Editing a minibinder against an MPN domain-containing protein

The target is an MPN domain-containing protein. Its site is a largely hydrophobic surface formed by two helices, bordered by charged residues and a short strand. A 94-residue minibinder meets it with its second and third helices. All structures are computed, and every verdict on binding is a prediction from a modelled interface, with nothing measured.

Target sequence: MIYLETYLDDDRLPVIEKTKICEEKVTLNNPELIFNFLNKYLRLGKRTEEYVYLICFDTKSHPLGLFEISHGTVNSAVLSPREIYMKALLCGAANIVMVHNHPSGDVSPSQVDMNAMERIKSVGELLSLPLMDFIICGDISYFSAKKQSIL

Starting binder: MKKKKKLKFEFGGKEIDLEEVIEKFEELEKEIDKYNSEVHDDIKDIMKWIIRALKKYEERGLEDSPVTKYLQRVLVIALEKMREEVKEIKKEKQ

Each trial edits the template, the best design so far, which is replaced only when a variant outranks it.

With K56G, the predicted association with the target seems to hold. Lys56, in the binder's second helix, rests against target Asp11 and Leu13, whereas glycine makes no lasting contact. The lysine apparently contributes little, and the template stays.

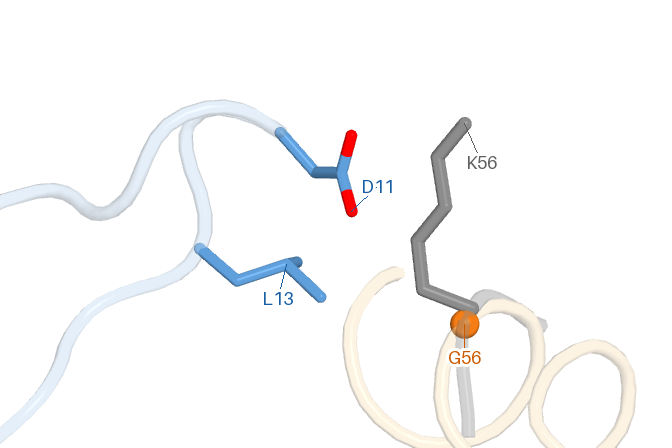
K56G beside target Asp11 and Leu13, with the old side chain gray, the new one orange and target residues blue, as in all close-ups. Throughout, dashed lines are the polar contacts of just the one model drawn; the discussion ignores those that don't recur across predictions.

I77Q appears to have no effect on predicted binding and is not kept. Ile77, in the third helix, packs against target Ser128, while glutamine only grazes Leu126, Leu127 and Ser128. Close hydrophobic packing seems optional here.

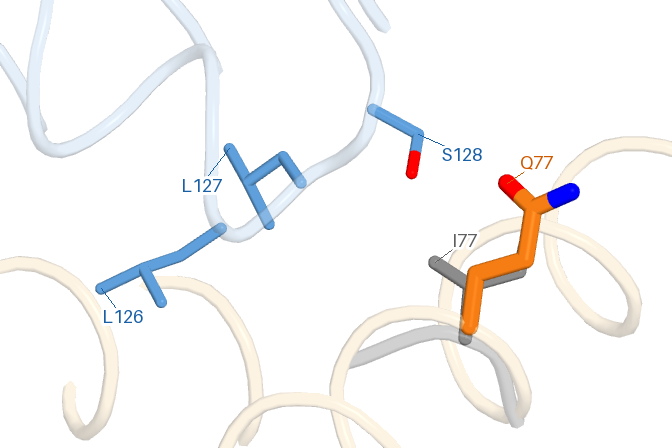
I77Q with target Leu126, Leu127 and Ser128.

The variant V39W, R60W, K81R gives a large predicted loss of affinity and is discarded. In the second helix, Trp39 reaches target Leu126 in place of Val123, and Trp60 gives up the arginine's salt bridges to target Asp9 and Asp11. In the third, Arg81 preserves the lysine's contacts. Lost charge pairing and added bulk are both plausible causes, but the trial cannot separate them.

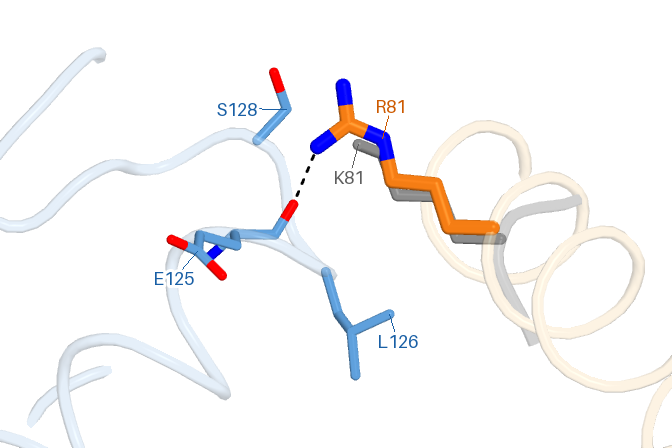
K81R with target Glu125, Leu126 and Ser128.

For the K56I variant, we would expect stronger binding than the template's. Isoleucine packs on target Leu13 without the lysine's contact to Asp11, and binder Ile46 gains a contact with target Tyr85. Since glycine was neutral, the benefit probably comes from giving Leu13 a hydrophobic partner, beyond merely removing a charge. This becomes the template.

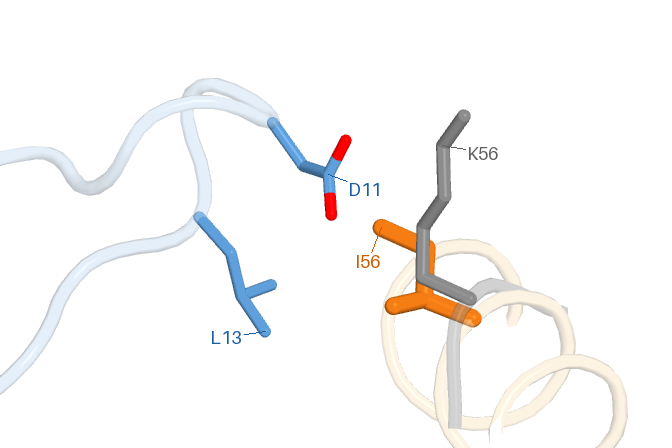
K56I with target Asp11 and Leu13.

With Y70N, the modelled association seems to improve. Tyr70, in the third helix, packs on target Leu89 and Gly92 and hydrogen-bonds to the backbone of Ala93. Asparagine bonds to the backbone of Leu89 instead, while binder Val74 and Met82 pick up target Leu127 and Leu126. The shorter polar side chain may let the helix settle more snugly. The edit is carried forward.

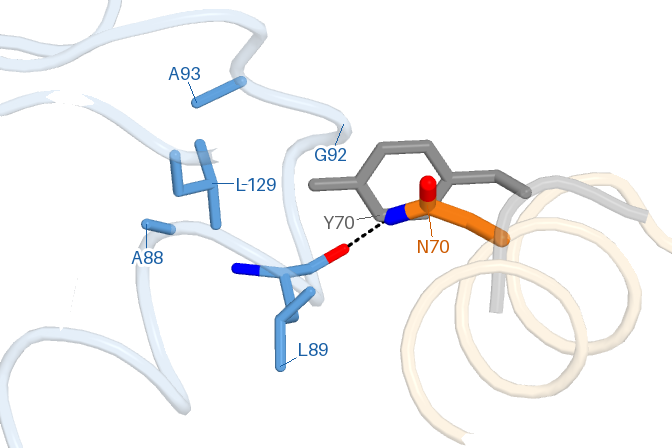
Y70N with target Ala88, Leu89, Gly92, Ala93 and Leu129.

V67I appears to leave predicted binding unchanged. Valine, in the third helix, only brushes target Leu90, and the longer isoleucine packs against it. An added contact need not bring a gain, and the template keeps valine.

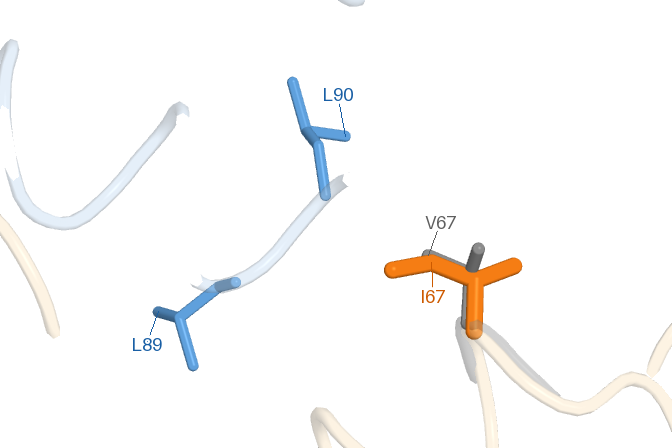
V67I with target Leu89 and Leu90.

The variant L71M brings a predicted loss of affinity and is dropped. Leu71, also in the third helix, packs on target Leu89, but methionine makes only glancing contact with Leu89 and Leu90. Both side chains are hydrophobic, so the branched shape of leucine probably matters.

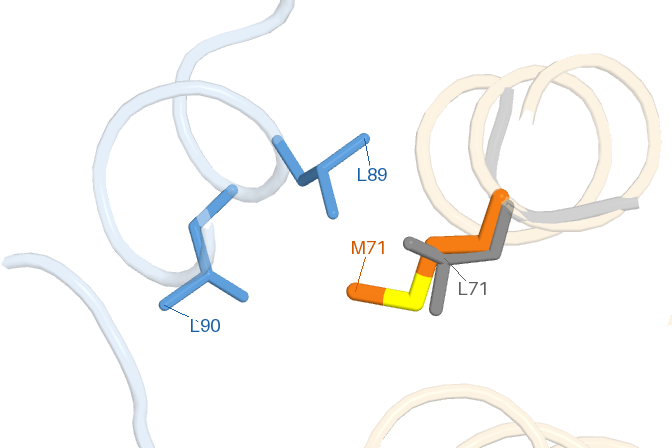
L71M with target Leu89 and Leu90.

For the E38K variant, we would expect weaker binding. In the template, Glu38 of the second helix forms a salt bridge with target Arg119. Lysine still lies against that arginine but sets one positive charge beside another, a likely reason for the decline. Glutamate stays.

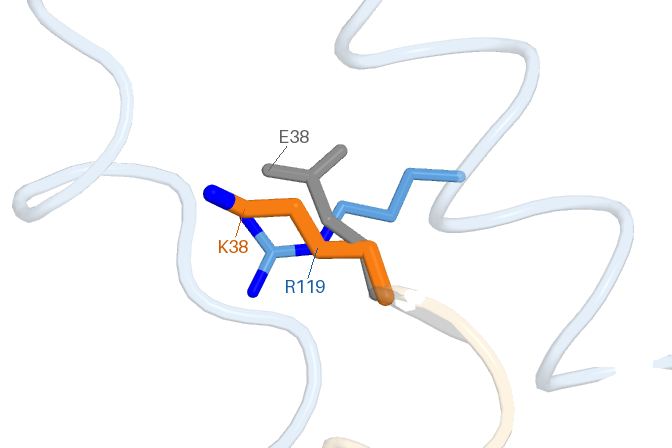
E38K with target Arg119.

With K81Y, the predicted association seems to deteriorate, and the edit is rejected. Binder Lys81 packs on target Leu126 and hydrogen-bonds to Ser128 and the backbone of Glu125. Tyrosine keeps only the packing, and binder Met82 loses touch with Leu126. A rigid ring may fit poorly where a flexible chain can reach polar partners.

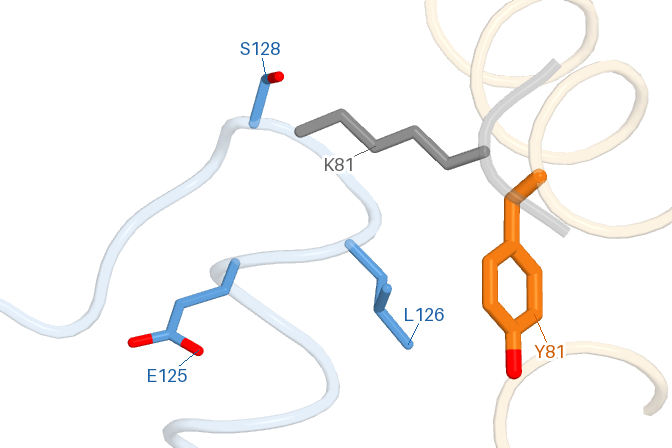
K81Y with target Glu125, Leu126 and Ser128.

Together, I43D, K81A and E85T appear to have no net effect on predicted binding, so the template stays. Ile43, in the second helix, covers target Val123, Leu126 and Leu127, whereas aspartate reaches only Leu126. In the third helix, Ala81 loses the lysine's hydrogen bonds and Thr85 loses the glutamate's contact with Leu126. New packing by binder Ile46, Met47 and Trp49 may compensate. Those hydrogen bonds seem dispensable in this setting, so their loss may not fully explain the tyrosine result.

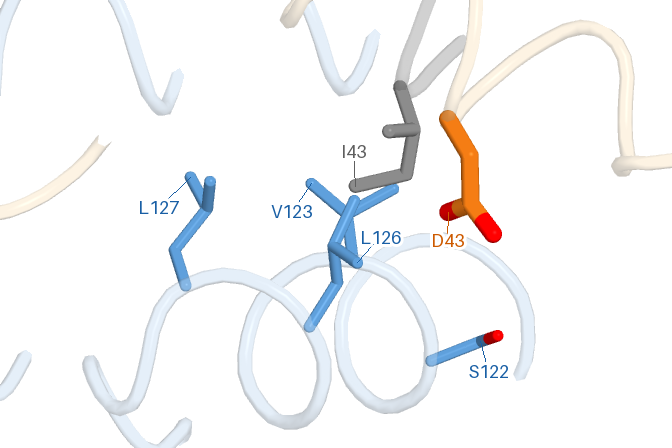
I43D with target Ser122, Val123, Leu126 and Leu127.

The variant E38H, V39S, I43M shows a predicted drop in affinity and is set aside. His38 and Ser39 no longer hold target Arg119 and Ser122, and Met43 retains only Leu126 of the isoleucine's partners. This stretch of the binder seems to loosen, though no single edit can be blamed.

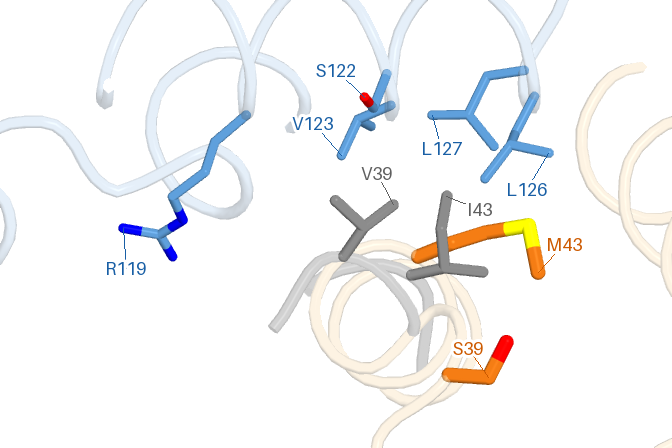
I43M and V39S with target Arg119, Ser122, Val123, Leu126 and Leu127.

For the E38Q, R52Y, E85D variant, we would expect binding on par with the template's, and it is not adopted. Gln38 touches target Arg119 without a salt bridge, and Asp85 scarcely reaches Leu126. Arg52, in the second helix, hydrogen-bonds to the backbone of target Asp11 and Arg12. Tyrosine keeps the Asp11 bond and adds packing on Leu13, so gains and losses may cancel.

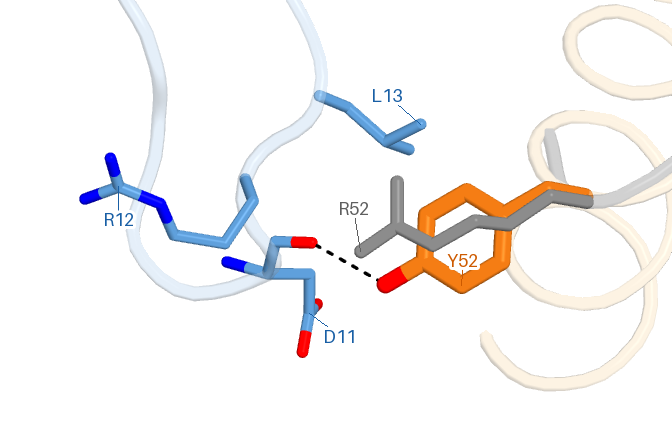
R52Y with target Asp11, Arg12 and Leu13.

With E38D, I43V and W49F, the modelled association seems to improve, and all three enter the template. Each shortens a side chain in the second helix while preserving its character. Asp38 touches target Arg119 without the former salt bridge, and Val43 keeps Val123 and Leu126 but releases Leu127. Phe49 stays on target Pro14, Met86 and Leu90 but leaves Leu89. Binder Asp45 gains a salt bridge with target Arg82. Smaller side chains may seat the helix better, but the credit belongs to the set.

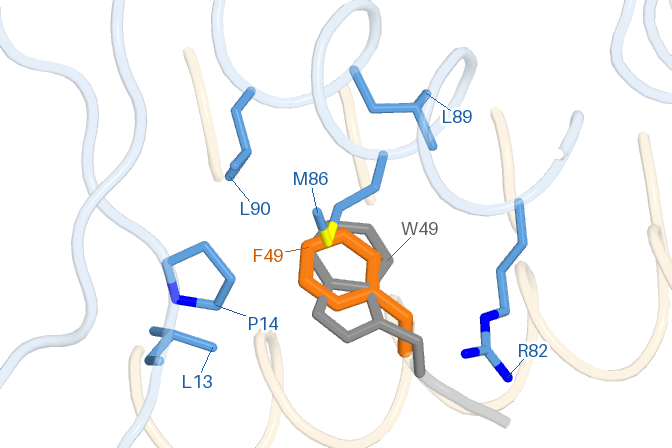
W49F with target Leu13, Pro14, Arg82, Met86, Leu89 and Leu90.

The combination D38M, Y57W and I77W appears to impair predicted binding severely and is discarded. Met38 still touches target Arg119, and Trp57, in the second helix, packs on Leu13 as tyrosine did. Trp77 adds packing on target Leu127 and hydrogen bonds to the backbone of Glu125 and Leu126. However, binder Asn70 loses its hydrogen bond, and Met82 and Glu85 leave Leu126. Added bulk may displace the third helix, although no edit is isolated.

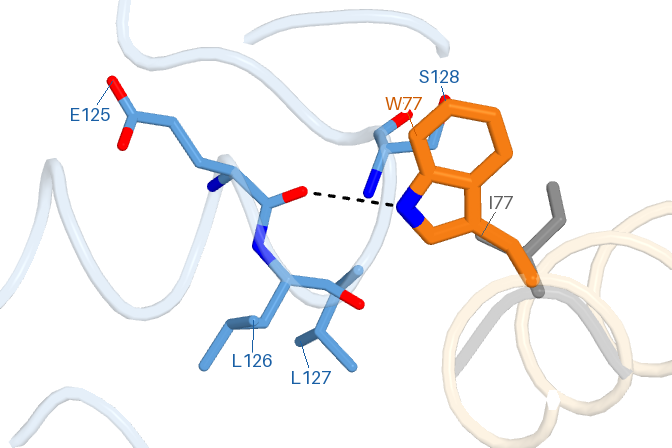
I77W with target Glu125, Leu126, Leu127 and Ser128.

The variant A78G gives a large predicted loss of affinity and is not kept. Ala78, in the third helix, lightly touches target Leu126 and Leu127, and glycine makes no stable contact. The salt bridge from binder Asp45 to target Arg82 also disappears. The alanine's own contacts hardly explain so large a change; glycine may destabilize the helix.

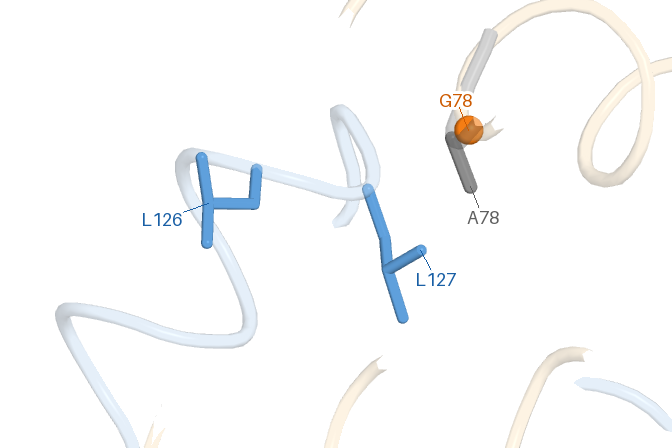
A78G with target Leu126 and Leu127.

The best design overall carries E38D, I43V, W49F, K56I and Y70N. It is predicted to bind far better than the starting binder, and its interface is modelled with confidence.

Final binder: MKKKKKLKFEFGGKEIDLEEVIEKFEELEKEIDKYNSDVHDDVKDIMKFIIRALKIYEERGLEDSPVTKNLQRVLVIALEKMREEVKEIKKEKQ

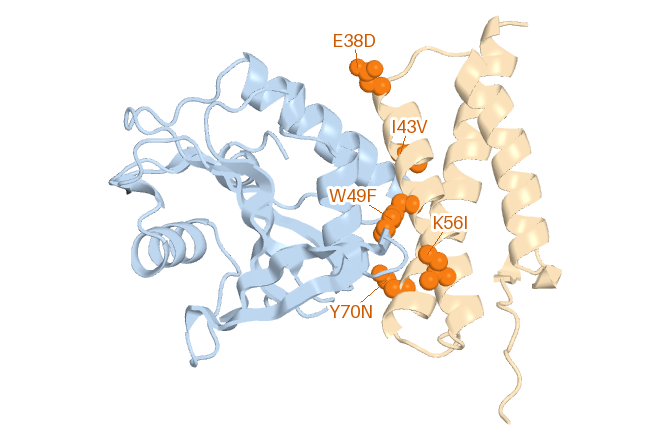
The final complex, with the target pale blue, the binder pale orange and side chains that differ from the start shown as orange spheres.

The predictions favor a hydrophobic center built from well-fitting side chains. Binder Val39, Val43 and Ile46 cover the patch around target Val123, Leu126 and Leu127. Binder Phe49, Ile50, Leu71 and Val74 cover the one around Met86, Leu89 and Leu90, and Ile56 meets target Leu13. Of these, the isoleucine at 56 and the leucine at 71 have direct support from single edits.

Around that center, the favored design pairs binder Asp42 and Asp45 with target Arg119 and Arg82, and binder Arg60 with target Asp9 and Asp11, though no trial isolates these pairs. It has an acidic residue at binder position 38, a small hydrogen-bonding side chain at 70 and a flexible lysine at 81. The predictions argue against lysine at 38, methionine at 71, glycine at 78 and tyrosine at 81, and, less certainly, against introducing several bulky side chains at once.